# Tuning a minibinder against the NPH3 domain of At3g49900

A glutamine stands out on the target surface, a polar side chain beside a stretch of leucine, valine, isoleucine and methionine. It belongs to the NPH3 domain of the BTB/POZ domain-containing protein At3g49900 from Arabidopsis thaliana.

Target sequence: LPAGDFNVVADAVQQRFPRHDLLYRIVDAYVKEHDGEMTEEEKVQICNSIDCDKLSPPLLLHAVQNPKMPLRFIVRAMLQEQLN

Starting minibinder, 66 residues: MSLEEFERVKRKGEALKDAAVAALLSQAAGEKSSVVKRRLERKARQVARNITERLSQIEEAYYASQ

Predicted structure:
């Protein structure tokens, strides 16, 4: 599934669900599966659908440690108010 | 990214590291099983290293952009 098509689906999911734990897990799996095949900008675009406010604390902690995610996403996760 | 935002990220990342390590070590202190206790202590060190590495990457990227 091309990243552009994935982004359309992810954006629709973002608007319909109050929690993004499943969305994060799916995006994480997609990025891992396509490691080496994605540009940094493509990774940034796919991660834009994830609202870090909607991640549970365990997944937010996972996100800030995730070496496969673009640094812009890691920055957003670290700035999240829910990190205590 | 602005200097203010970079300083916030650094501050929050360090606070997160300290909080996560403290929580894992507190769990370890309450464990009766030495195997589970040592696993939690290893996890705490791993979390600290991972967050430190992400912060280092952010710092490198910030200064490269200046």

All structures and binding outcomes here are computed, and none is measured in a lab.

That glutamine is Q65. The binder's second helix runs past it and over target L71, I74, V75 and M78, while the first helix reaches target L61, V64, L79 and L83. Each mutant is built on, and compared with, the current lead, meaning the best design so far.

## N50R

Q: Binder N50, in helix 2, rests against target Q65 and hydrogen-bonds to it. What does arginine do here?

A: The mutant ranks lower than the starting design. R50 still touches Q65 but loses the hydrogen bond, probably because the longer side chain puts its polar tip out of position.

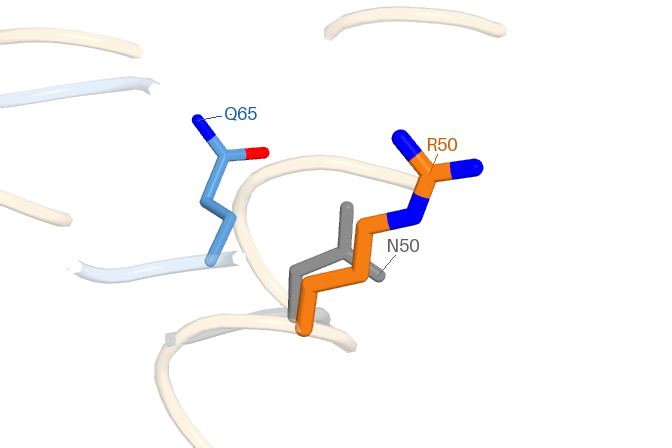
N50R beside target Q65, with the old side chain in gray, the new one in orange and the target's residues in blue. Throughout, dashed lines are the polar contacts of just the one model drawn; the discussion ignores those that don't recur across predictions.

## Q57E

Q: Binder Q57, in helix 2, lies against target L71. What if its amide becomes a carboxylate?

A: Predicted affinity increases, and this becomes the current lead. E57 keeps the L71 contact, while binder R54 gains a hydrogen bond to the backbone of target Q65. The negative charge may help orient that arginine, about one helical turn away.

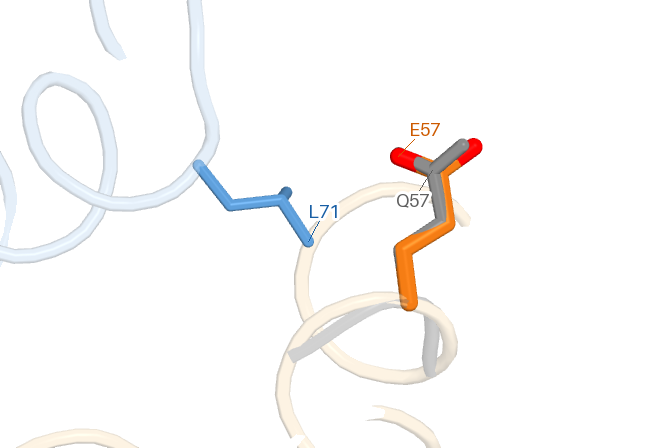
Q57E beside target L71.

## V47I+A61E

Q: In helix 2, binder V47 touches target Q65, and binder A61 only grazes target L71. How do two larger residues fare?

A: The pair comes out behind in the prediction. Both positions keep their contacts, but binder A20 leaves target L61, among other shifts. Neither mutation can be blamed individually.

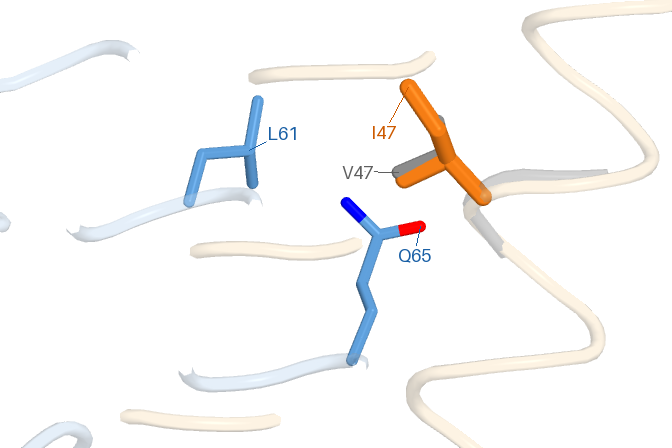
V47I with target L61 and Q65.

## L55I

Q: Binder L55, in helix 2, sits against target M78. Does it matter where the side chain branches?

A: Isoleucine is expected to reduce affinity. It still meets M78, so the contacts offer no clear explanation, though leucine's shape may fit more comfortably.

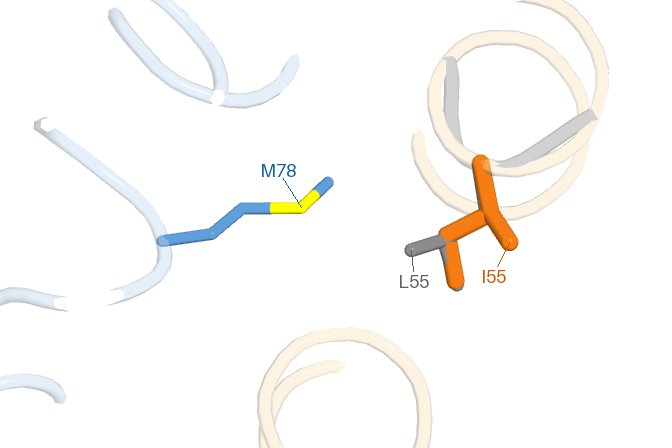
L55I beside target M78.

## R54M

Q: Binder R54, in helix 2, lies along target Q65 and P67 and hydrogen-bonds to the Q65 backbone. What happens with methionine?

A: Predicted affinity decreases sharply, and the binder has no reliable placement. Methionine is long and flexible but lacks arginine's charged, hydrogen-bonding tip, which may anchor this helix.

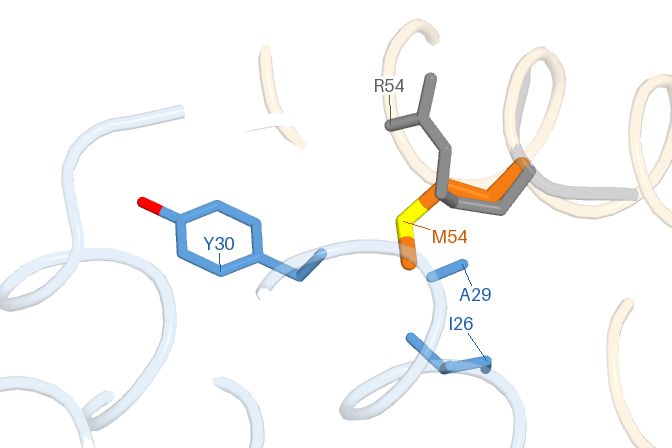
R54M near target I26, A29 and Y30, with the old binder laid onto the new pose.

## L55F

Q: What if binder L55, the neighbor of target M78, becomes aromatic?

A: The mutant underperforms in silico. F55 reaches target V64 and I74 as well as M78, but binder K12 changes partners and binder R54 loses its hydrogen bond to the target backbone. The ring may make room for itself at the expense of other interactions.

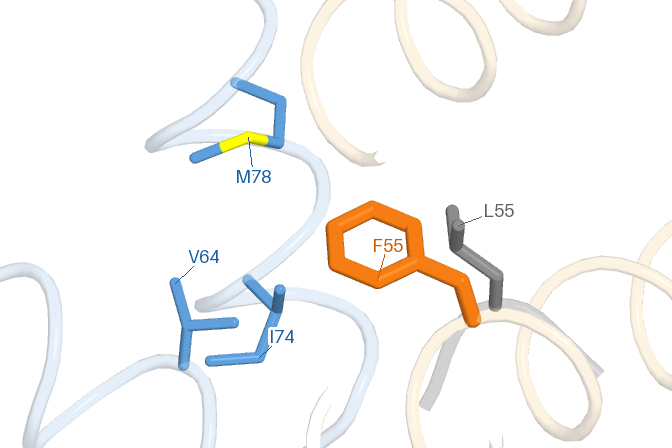
L55F among target V64, I74 and M78.

## R8N+N50L

Q: Binder R8, in helix 1, touches target L79, while binder N50 hydrogen-bonds to target Q65. What comes of replacing both?

A: This mutant ranks far lower, with no trustworthy bound structure. Leucine's side chain cannot hydrogen-bond to Q65, a plausible cause, although its effect cannot be separated from that of R8N.

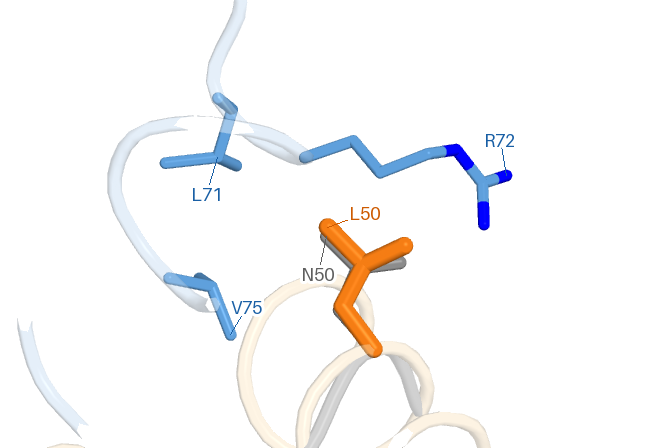
N50L near target L71, R72 and V75, with the old binder overlaid on the new pose.

## I58W

Q: Binder I58, in helix 2, nestles against target V75 and M78. How does tryptophan fare there?

A: It is expected to reduce affinity greatly, and the binding geometry becomes uncertain. The large indole ring probably does not fit the space that isoleucine fills.

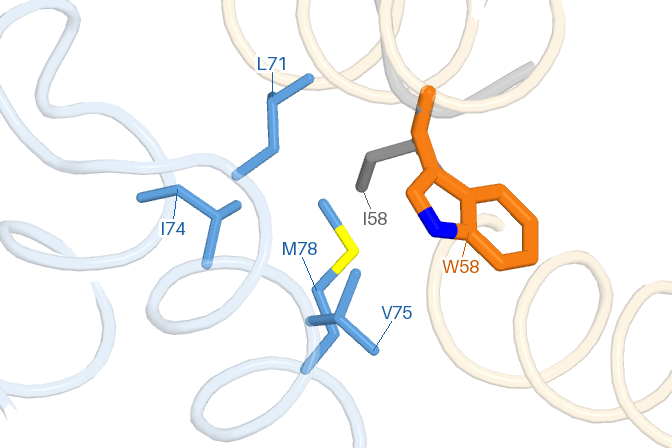
I58W with target L71, I74, V75 and M78.

## S26A

Q: Binder S26, in helix 1, has no consistent contact with the target. What does removing its hydroxyl do?

A: Predicted affinity is essentially unchanged. Alanine finds no steady partner either, as expected for a position outside the interface, and the mutation is not kept.

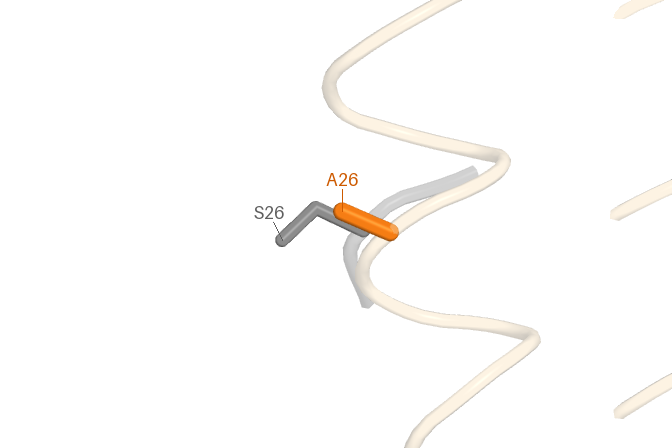
S26A, with no target residue close enough to draw.

## A20V+R54V

Q: Binder A20, in helix 1, touches target L61, and binder R54 engages target Q65 and P67. What if both become valine?

A: The mutant comes out far behind in the prediction, without a dependable pose. Given R54M, losing the arginine could be enough to explain this, so the effect of A20V remains unknown.

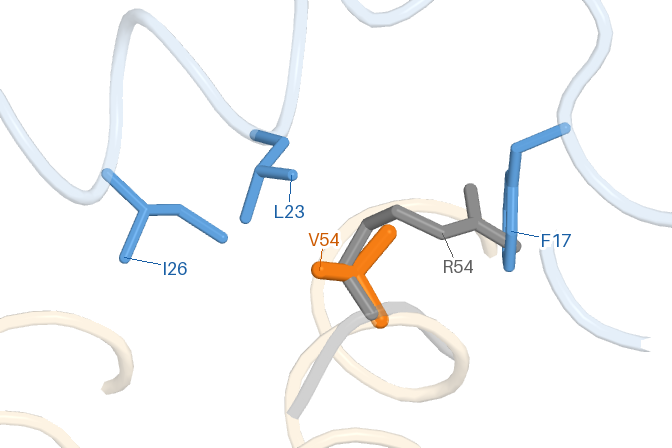
R54V near target F17, L23 and I26, with the old binder superimposed on the new pose.

## R54M+I58K

Q: Binder R54 meets target Q65 and P67, while binder I58 covers target V75 and M78. How do methionine and lysine compare?

A: Together they underperform badly in silico, and no convincing complex emerges. R54M already does this alone, and a charge facing the hydrophobic patch probably offers no help.

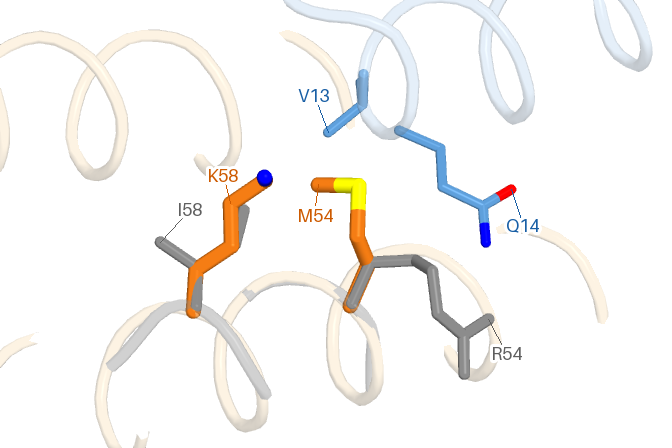
R54M+I58K near target V13 and Q14, with the old binder laid onto the new pose.

## R8M+I58V

Q: Binder R8 touches target L79, and binder I58 touches target V75 and M78. What if the first loses its charge and the second a carbon?

A: Predicted affinity decreases steeply. M8 stays on L79, but V58 gives up M78 and sits against target L71 and V75. Binder R54 also loses its hydrogen bond. Valine may be too short, though this pair does not isolate it.

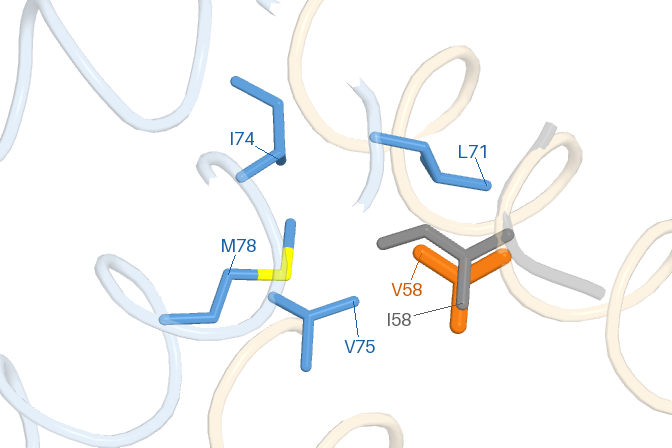
I58V with target L71, I74, V75 and M78.

## I51S+E57I

Q: In helix 2, binder I51 contacts target V64, and binder E57 contacts target L71. What if the hydrophobic position turns polar and the polar one hydrophobic?

A: The design ranks much lower and cannot be placed with confidence. Serine may leave V64 poorly covered, and isoleucine may withdraw support from binder R54. Either or both could matter.

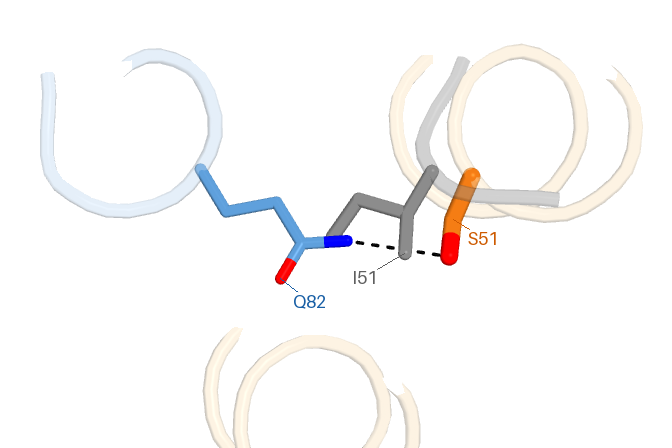
I51S near target Q82, with the old binder overlaid on the new pose.

## R8L

Q: Binder R8 leans on target L79. What does leucine do in its place?

A: It comes out about level in the prediction and is not carried forward. L8 keeps the same contact, suggesting that this position offers L79 a hydrocarbon surface and does not need its charge.

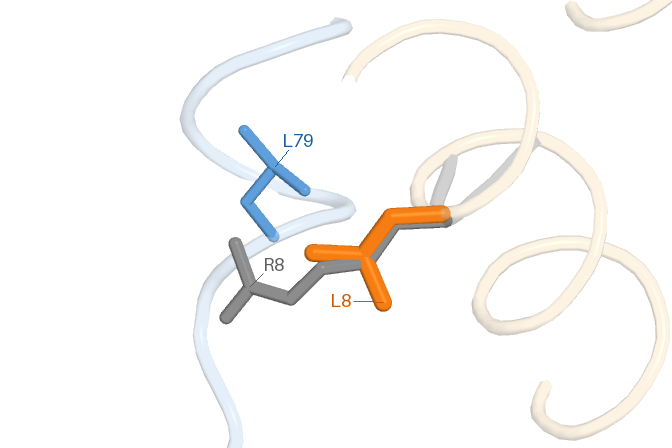
R8L beside target L79.

## L16M+D18E

Q: In helix 1, binder L16 touches target L61, V64 and L83, while binder D18 has no steady target partner. What do two conservative mutations bring?

A: The pair is expected to enhance affinity and joins Q57E in the current lead. M16 lies against target L60 and V64, binder K12 picks up target M78, and E18 stays off the interface. Flexible methionine may follow this surface better, but this mutant alone cannot assign the credit.

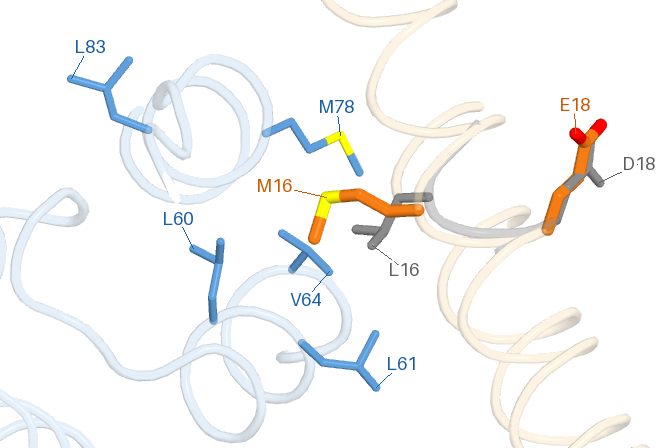
L16M+D18E with target L60, L61, V64, M78 and L83.

## I58M

Q: Binder I58 spans target V75 and M78. How does an unbranched side chain of similar size compare?

A: Methionine ranks far lower. It keeps V75 but loses M78, and the hydrogen bond from binder R54 to the target backbone disappears. Isoleucine's shape seems to matter beyond its hydrophobicity.

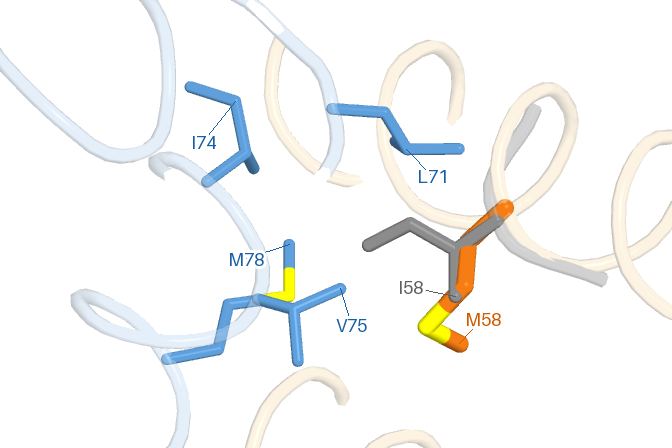
I58M with target L71, I74, V75 and M78.

## M16L

Q: Binder M16 rests on target L60 and V64. What if it reverts to leucine while binder E18 stays?

A: Predicted affinity decreases. L16 returns to target L61, V64 and L83, while binder V9 and K12 lose target M78 and binder I51 loses target V64. With E18 held constant, this points to methionine as the useful part of the earlier pair. M16 stays.

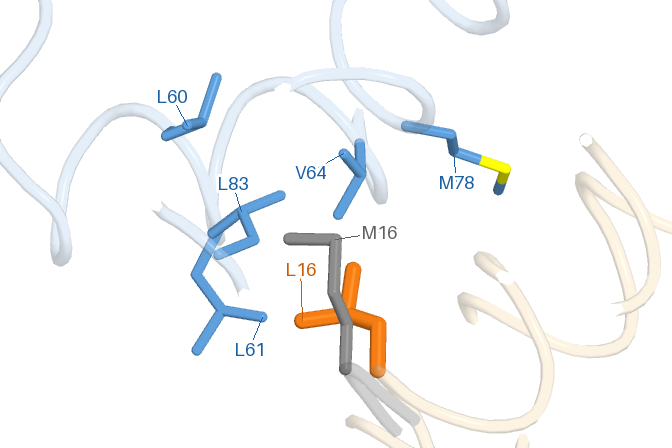
M16L with target L60, L61, V64, M78 and L83.

## V47T

Q: Binder V47 sits against target Q65. What happens when a hydroxyl replaces one methyl group?

A: The mutant ranks about the same, so the current lead keeps valine. T47 still touches Q65, with some contacts reshuffled along helix 1. Similar size probably counts for more than polarity here.

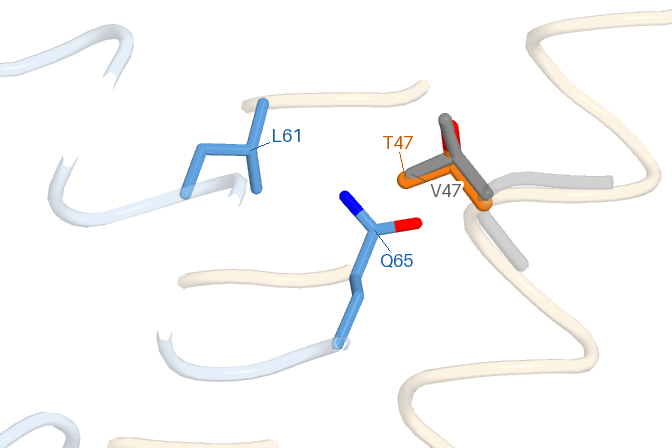
V47T with target L61 and Q65.

## A19R

Q: Binder A19, in helix 1, makes no lasting contact with the target. What does a long, positive side chain do there?

A: It outperforms the current lead in silico and is kept. R19 forms a salt bridge with target E81, and binder K12 gains hydrogen bonds to the backbone of target L79 and E81. Binder V9 and K12 leave target M78, with V9 picking up target V75. The likely benefit is a charge pair that alanine cannot make.

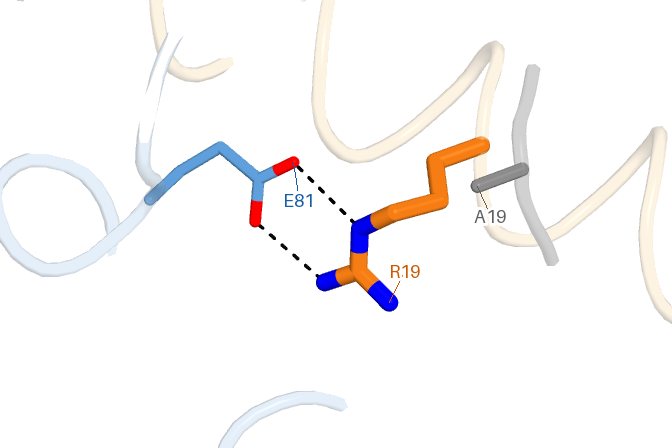
A19R beside target E81.

## The final design: L16M+D18E+A19R+Q57E

The best design overall carries these four mutations. It ranks far higher than the start, and its interface is predicted with confidence.

Final sequence: MSLEEFERVKRKGEAMKERAVAALLSQAAGEKSSVVKRRLERKARQVARNITERLSEIEEAYYASQ

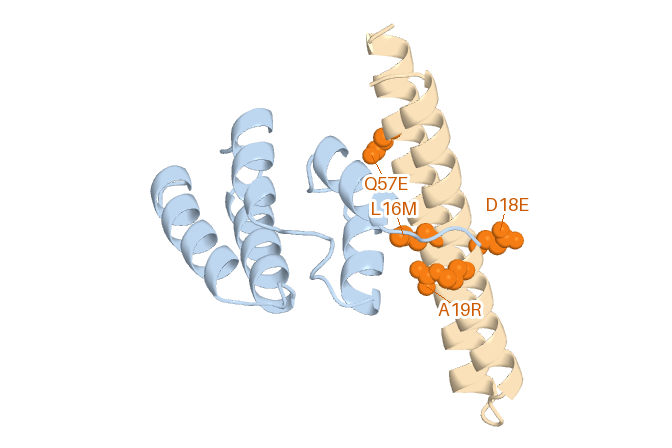
The whole final complex, with the target in pale blue, the binder in pale orange and the side chains that differ from the start as orange spheres.

## What this target wants from a binder

The predictions favor closely fitted hydrophobic side chains flanked by polar anchors. On binder helix 2, that means isoleucine at 58 against target V75 and M78, leucine at 55 on M78, and probably a hydrophobic residue at 51 over target V64. Binder N50 and R54 supply hydrogen bonds to target Q65, and glutamate at 57 may steady the arginine.

On binder helix 1, the predictions favor methionine at 16 against target L60 and V64, and arginine at 19 opposite target E81, alongside hydrogen bonds from binder K12 to the target backbone. Binder positions 8, 26 and 47 have some freedom, accepting leucine, alanine and threonine respectively.

The clearest things to avoid are removing binder R54 and reshaping binder I58, since every mutant that does either loses heavily in predicted affinity. Arginine at binder position 50, and isoleucine or phenylalanine at 55, carry smaller predicted costs.